Mutating a minibinder against a bacterial ABM domain-containing protein

Target, a bacterial ABM domain-containing protein: MGWIEAVHLRAYSRLERDEAVSAFHQLTAPDHEKDLGGIELFRDIALDNDLCVCIHWRGEAPRRGKSNLGLQLAAAFSEFGQINYSVWTREGRVASKARSTHGKGAI

Starting minibinder: MRVELSPRAADRISDKLLPLIEEAVRRGDFSALPSRVPVVVRGRRRTYLVAYASVSEDEVEIFLIIPRRAAD

The predicted pose of the binder on its target:
């Protein structure tokens, strides 16, 4: 069903954190990455200088485990701090009960 | 090698940066390595990292340009 790359950044300082956020907002997903589902930025609620760029892919993970896009982003974002880069494929899923369903559309 | 700029990368290209990217294309910097690391583009006062995705053997798309930290 898909796989995820997580580029975790611990920025050197608040300045570098802010610069990383700014760089992310300049990013446009490449038009020619056919299996790319999206790229999101997350900020750690507790650790002010920790960010995660999460890349969502359709299809199967590559044999190397890391995409060229993920490697490019990790290398670029390493200018702002320390990188921990990991790749995830779904091992299982437990569906939540129908929270996204029927009664919430009007409310 | 043909280099395509994403809309946001195109919006951030200054008159000073575009010639540097064109020179890097002429040097073969975008085709000399696998598309696993950004191309380093050196200007007079700044160095930039240019992240790209390969479209084909002869075309890349630049999707992010950031200034590199200054070496002191």
């Amino acid at each position: 069903m898909g796989w995820i790359e997580a580029v975790h950044l611990r920025a050197y300082s608040r300045l570098e954190r802010d610069e990383a956020v700014s760089a992310f907002h300049q990013l446009t997903a490449p038009d020619h990455e056919k299996d790319l589902g999206g790229i999101e930025l997350f900020r750690d609620i507790a650790l002010d200088n920790d960010l995660c760029v999460c890349i969502h892919w359709r299809g199967e993970a590559p044999r190397r485990g890391k995409s060229n896009l993920g490697l490019q982003l990790a290398a670029a974002f390493s200018e702002f701090g320390q990188i921990n880069y990991s790749v995830w494929t779904r091992e299982g899923r437990v569906a939540s009960k129908a929270r996204s369903t029927h009664g919430k559309g009007a409310i | 090698m043909r280099v395509e700029l994403s809309p946001r990368a195109a919006d951030r290209i200054s008159d000073k940066l575009l010639p540097l990217i064109e020179e890097a294309v002429r040097r073969g910097d975008f085709s000399a390595l696998p598309s696993r690391v950004p191309v380093v583009v050196r200007g007079r006062r700044r160095t930039y990292l240019v992240a790209y995705a390969s479209v084909s053997e002869d075309e890349v798309e630049i999707f992010l340009i950031i200034p590199r930290r200054a070496a002191d």

Nothing here has been measured in a laboratory: the structures and all effects on binding are computed predictions.

1. What does V55I do, at a binder strand position that rests against the target's H32? Prediction: Binding is about the same, and the starting design remains the template, the design on which the next mutations are made. Isoleucine keeps the H32 contact, so its extra methyl group seems to add little. Elsewhere, binder E61 loses its hydrogen bond to the backbone of target D31.

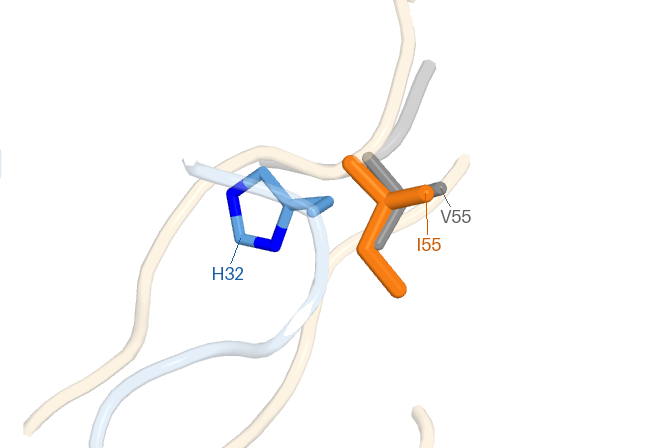
V55I beside target H32, with the old side chain in gray, the new one in orange and target residues in blue. The close-ups each come from a single predicted structure, whose polar contacts are dashed; only those that persist from model to model count as bonds in the text.

2. How does S35N+L49F+E61Q fare? Binder S35 grazes the target's N68 and Q72, and L49 packs against its E79. Binder E61 lies on target P30 and hydrogen-bonds to H32 and the D31 backbone, close to D31's negative charge. Prediction: The trio is expected to diminish binding and is dropped. No reliable bound structure emerges, so the mutations cannot be judged separately. Any relief of charge repulsion by glutamine appears insufficient in this combination.

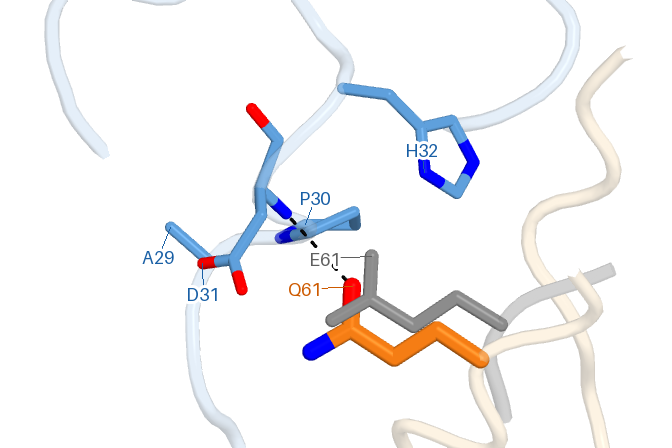
E61Q with target A29, P30, D31 and H32.

3. What follows from R12K+P38D+I66K? Binder R12 touches target Q26, P38 sits against the target helix at Q72, A75 and A76, and I66 contacts A76, E79 and F80. Prediction: These mutations diminish binding, and the template stands. The variant cannot be placed with confidence. Putting charges against largely nonpolar surface at positions 38 and 66 could be costly, though neither change is tested alone.

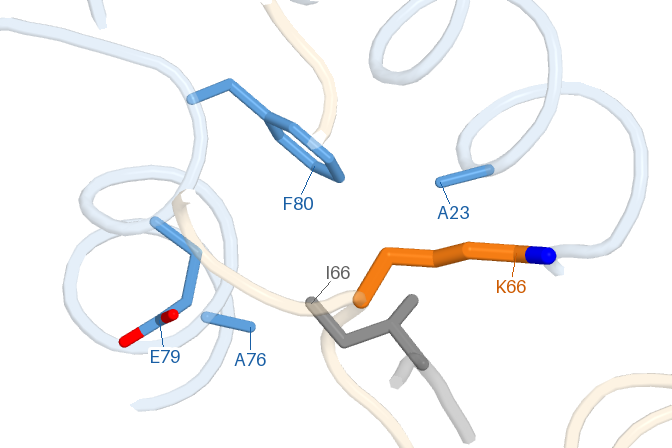
I66K, overlaid on the template's pose, with target A23, A76, E79 and F80.

4. What happens with A53K, where the binder's small alanine lies against target P30? Prediction: Lysine is predicted to diminish binding and is not kept. Its contacts are uncertain, but a long, charged side chain is plausibly a poor partner for the nonpolar proline ring.

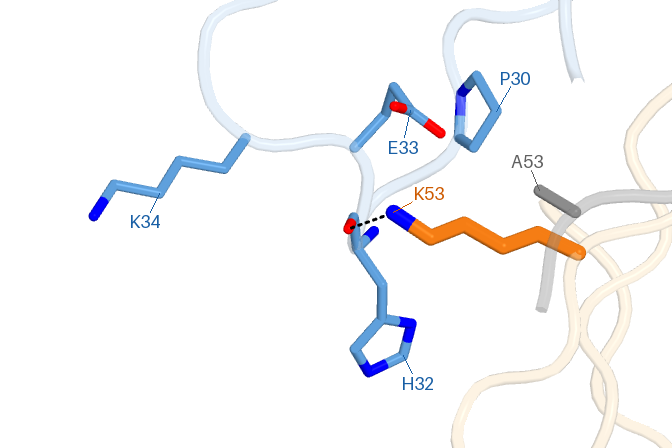
A53K with target P30, H32, E33 and K34.

5. Does T47R matter, given that binder T47 makes no lasting contact with the target? Prediction: It diminishes binding, so threonine stays. The complex becomes uncertain, and no lost contact accounts for this. Threonine's branched side chain suits a strand, so the effect may arise within the binder itself.

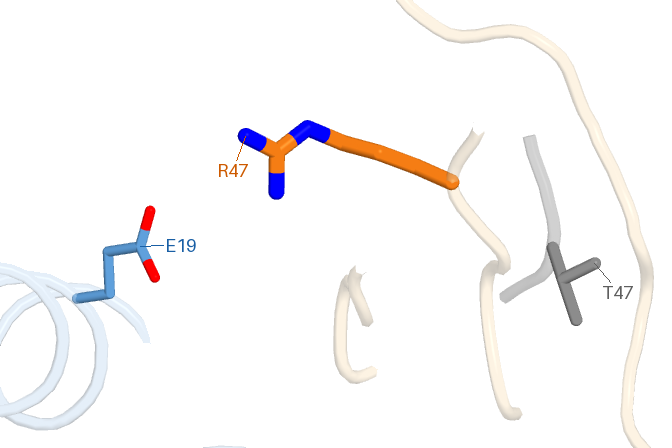
T47R, overlaid on the template's pose, with target E19.

6. What about P38I, replacing the binder loop proline that meets target Q72, A75 and A76? Prediction: The swap is expected to diminish binding and is set aside. No dependable binding arrangement is found. Isoleucine is nonpolar too, but it may fit differently, and it lacks the ring with which proline restrains a loop.

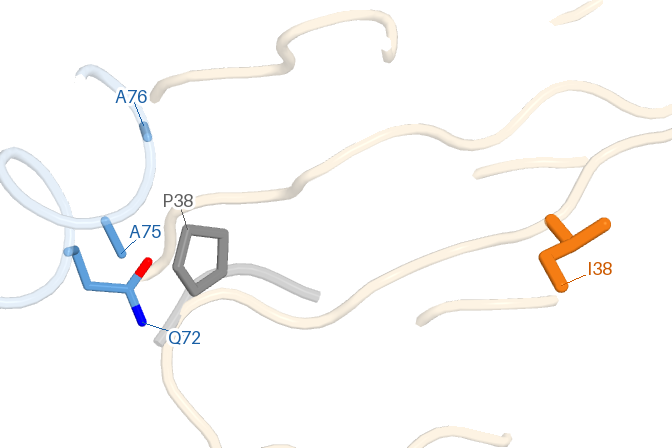
P38I, overlaid on the template's pose, with target Q72, A75 and A76.

7. And P38A, which puts a smaller side chain where that proline meets target Q72, A75 and A76? Prediction: Alanine also diminishes binding, again without a trustworthy bound structure, and P38 stays. Since larger and smaller replacements both fall short, proline's particular shape or backbone rigidity probably matters.

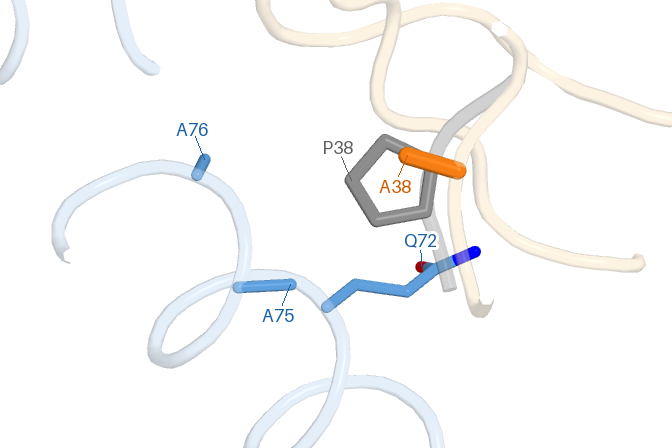
P38A with target Q72, A75 and A76.

8. What comes of E4Y+R8K+L49I? Binder E4 sits near the like-charged target D31, R8 touches Q26 and hydrogen-bonds to the H25 backbone, and L49 rests on E79. Prediction: The combination is predicted to boost binding and becomes the template. Y4 just brushes target H32, K8 keeps arginine's contacts, and I49 reaches A76 as well as E79. Binder R69 gives up a backbone hydrogen bond to E79. Less charge repulsion and broader packing on the target helix could both help, but their shares cannot be separated.

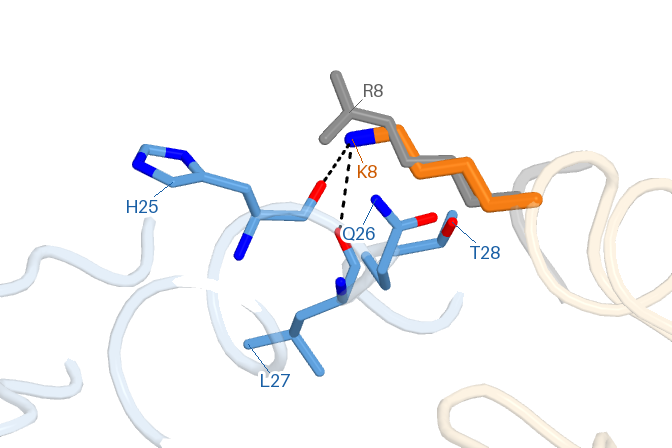
R8K with target H25, Q26, L27 and T28.

9. How does the binder respond to K8R+R36L+R69F? Its K8 contacts target Q26 and the H25 backbone, R36 leans on L71, and R69 now forms a salt bridge with E16. Prediction: The set sharply diminishes binding and is discarded. The binder's placement becomes unclear. Arginine at position 8 made the same contacts earlier, so suspicion falls more on the other changes, including phenylalanine's inability to pair with E16.

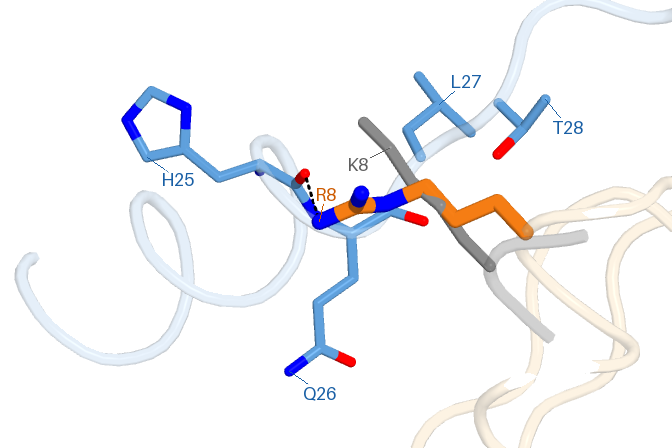
K8R with target H25, Q26, L27 and T28.

10. What is the effect of V55L+F63Q+R69M? Binder V55 touches target H32, and R69 pairs with E16. Binder F63 nestles among target L27, P30, L69 and L73, while its backbone hydrogen-bonds to that of T28. Prediction: Together they greatly diminish binding, leaving the template unchanged. No convincing complex forms in the model. Polar glutamine would be a poor substitute for an aromatic ring in that hydrophobic patch, although the other mutations may contribute.

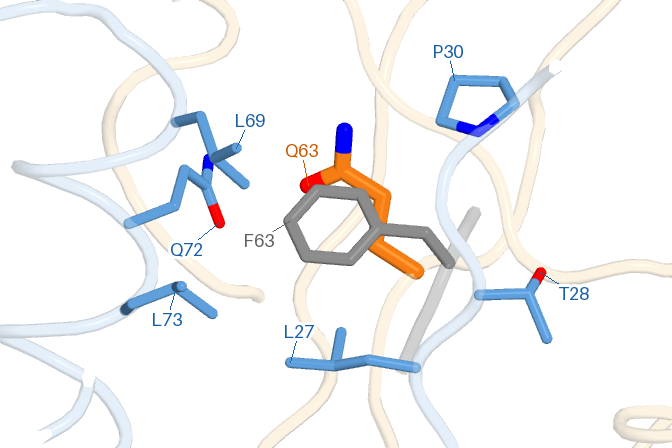
F63Q with target L27, T28, P30, L69, Q72 and L73.

11. Where does K8L+A51E+R69Y lead? Binder K8 engages target H25 and Q26, A51 only skims Q72, and R69 has its salt bridge to E16. Prediction: This variant is expected to diminish binding severely and is not carried forward. Its contacts cannot be read reliably. Leucine has no side-chain hydrogen-bond donor, tyrosine lacks arginine's charge, and glutamate may crowd the target helix; any of these could be responsible.

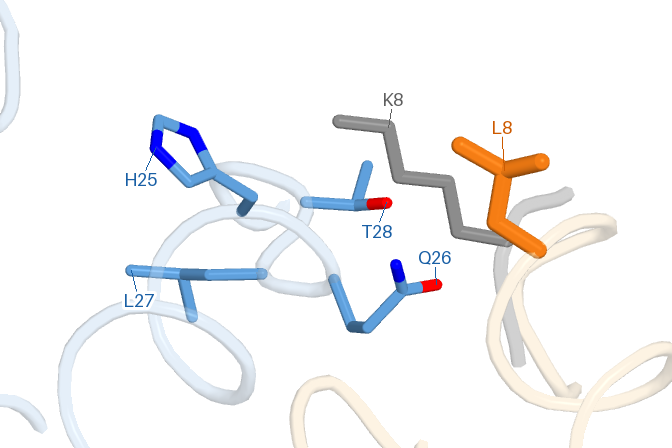
K8L, overlaid on the template's pose, with target H25, Q26, L27 and T28.

12. What does A51Y+Y52Q+R69F bring? Binder A51 lightly touches target Q72, Y52 packs against that residue and hydrogen-bonds to it through the backbone, and R69 pairs with E16. Prediction: It strongly diminishes binding and is dropped, with no well-defined complex to inspect. The changes beside Q72 may upset a close fit. Steps 9 to 12 all remove R69, which suggests a role for it, but none changes it alone.

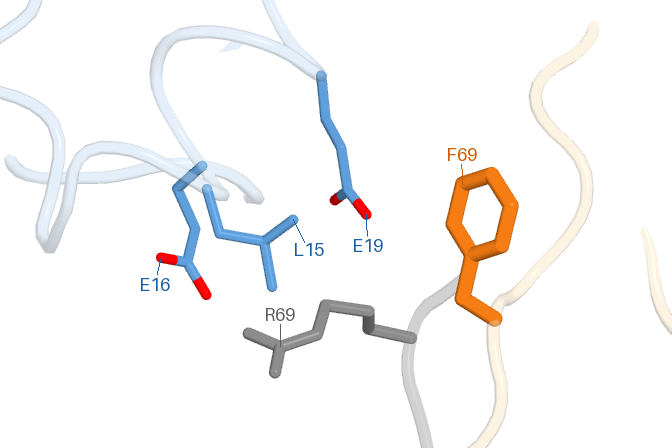
R69F with target L15, E16 and E19.

13. What changes with R68L, where the binder's arginine both packs against target E79 and forms a salt bridge with it? Prediction: Leucine is predicted to diminish binding, so R68 is retained. L68 still touches E79 but cannot pair with its charge. Binder R69 also loses its bridge to E16, while E61 gains a hydrogen bond to H32. Positive charge therefore seems useful beside these target glutamates.

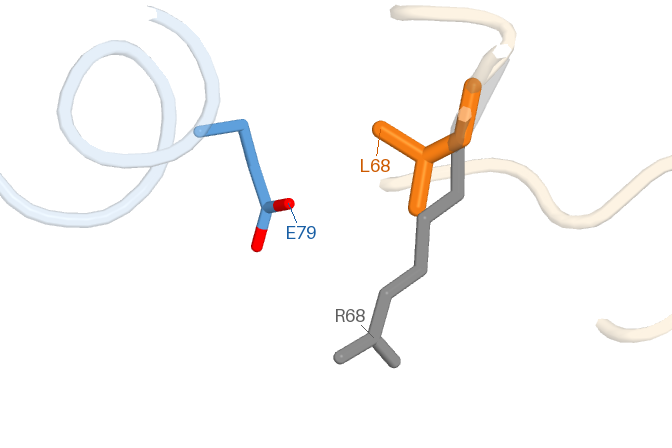
R68L with target E79.

14. How does Y4Q+V55L+E61I turn out? Binder Y4 grazes target H32, V55 rests against it, and E61 hydrogen-bonds to the D31 backbone despite their like charges. Prediction: The mutations diminish binding and are left behind. The bound arrangement is uncertain. As in step 2, removing E61's charge brings no net gain, perhaps because its hydrogen bonding is valuable, though both steps include other mutations.

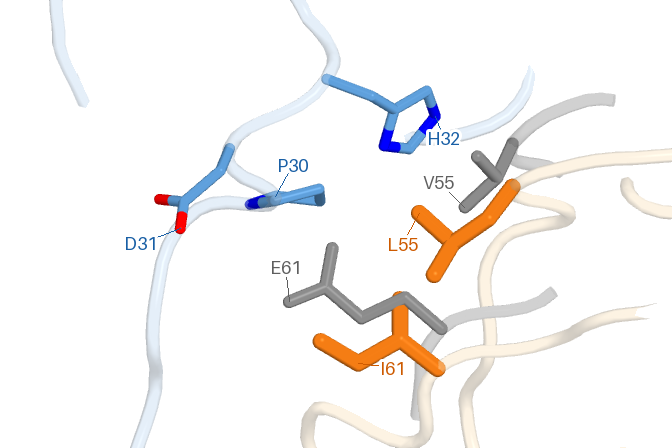
E61I and V55L with target P30, D31 and H32.

15. What does A53V do, putting a branched side chain where the binder's alanine meets target P30? Prediction: This single mutation is expected to boost binding greatly, and the variant becomes the template. V53 keeps the P30 contact and reaches L69. Binder Y4 now packs against and hydrogen-bonds to target D31, and A51 settles against Q72. Meanwhile, binder S6 leaves T28, and K8 leaves H25 and Q26. Valine probably fills a small hydrophobic space that alanine leaves open and that the long, charged lysine of step 4 does not suit.

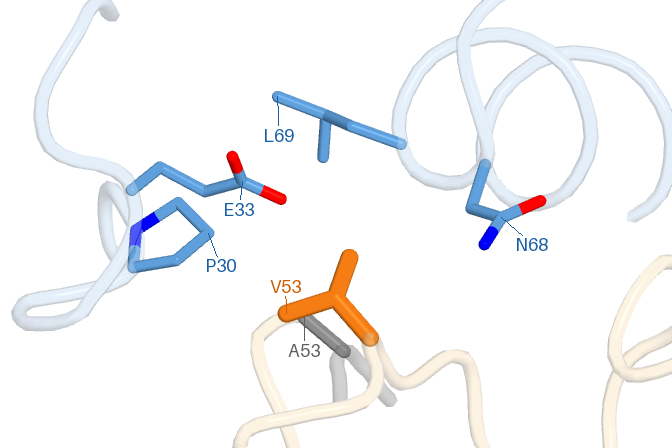
A53V with target P30, E33, N68 and L69.

16. What results from R36D+R45G+R46Y? Binder R36 lies against target L71, while R45 and R46 have no persistent target contact. Prediction: The three together boost binding and are kept. D36 still touches L71, and G45 and Y46 make no stable contact with the target. Binder S35 and S54 gain backbone hydrogen bonds to target N68, which V53 now touches too. R69 loses its bridge to E16, so that pairing appears dispensable here. Closer seating around N68 may explain the gain, but the contacts do not show which mutation causes it.

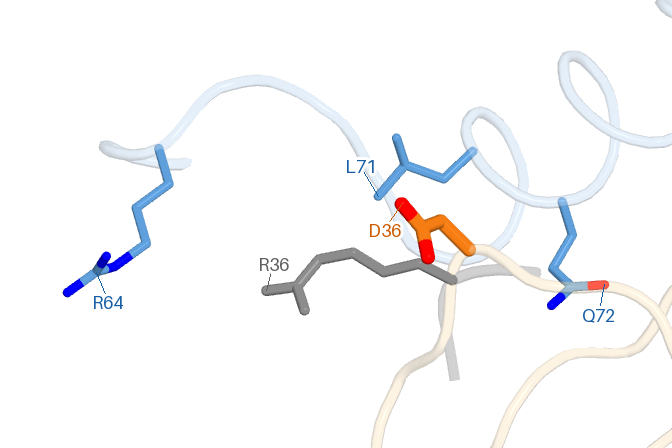
R36D with target R64, L71 and Q72.

The best design overall is that of step 16, carrying E4Y+R8K+R36D+R45G+R46Y+L49I+A53V. Its interface is modelled with confidence, and it is predicted to boost binding greatly over the starting design.

Final minibinder: MRVYLSPKAADRISDKLLPLIEEAVRRGDFSALPSDVPVVVRGRGYTYIVAYVSVSEDEVEIFLIIPRRAAD

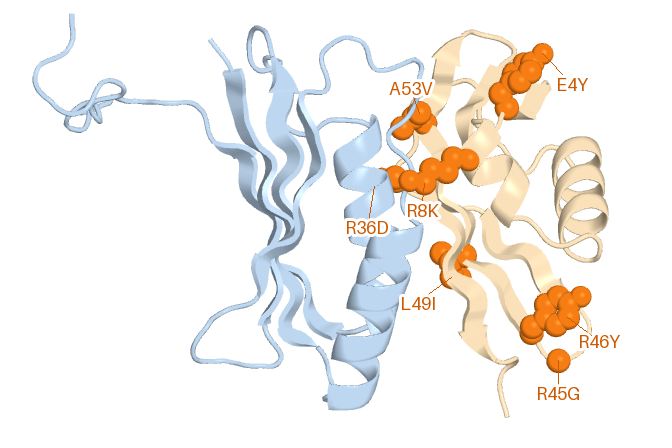
The whole final complex, with the target in pale blue, the binder in pale orange and side chains that differ from the start as orange spheres.

What does this target want from a binder? The predictions favor well-fitted nonpolar side chains at the center. Binder F63 covers target L27, P30, L69 and L73, with a compact, branched valine at 53 beside P30 and L69, the clearest gain from a single mutation. Binder L64 meets L27 and F77, I66 meets A23, A76 and F80, and I49 meets A76 and E79. Proline is preferred at 38, against Q72, A75 and A76.

Around this core, the modelled interface is polar. The backbones of binder S35, V37, Y52 and S54 hydrogen-bond to target N68 or Q72. Binder R12 bonds to Q26, and E61 to H32 and the D31 backbone. A positive side chain is favored at 68, where arginine ends up pairing with target E16, E19 and E79.

The predictions argue against lysine at 53, leucine at 68, isoleucine or alanine at 38, and arginine at 47. Less certainly, since the evidence comes from combined mutations, they discourage polar or charged replacements for F63 and I66, large side chains at 51, and removing E61 or R69.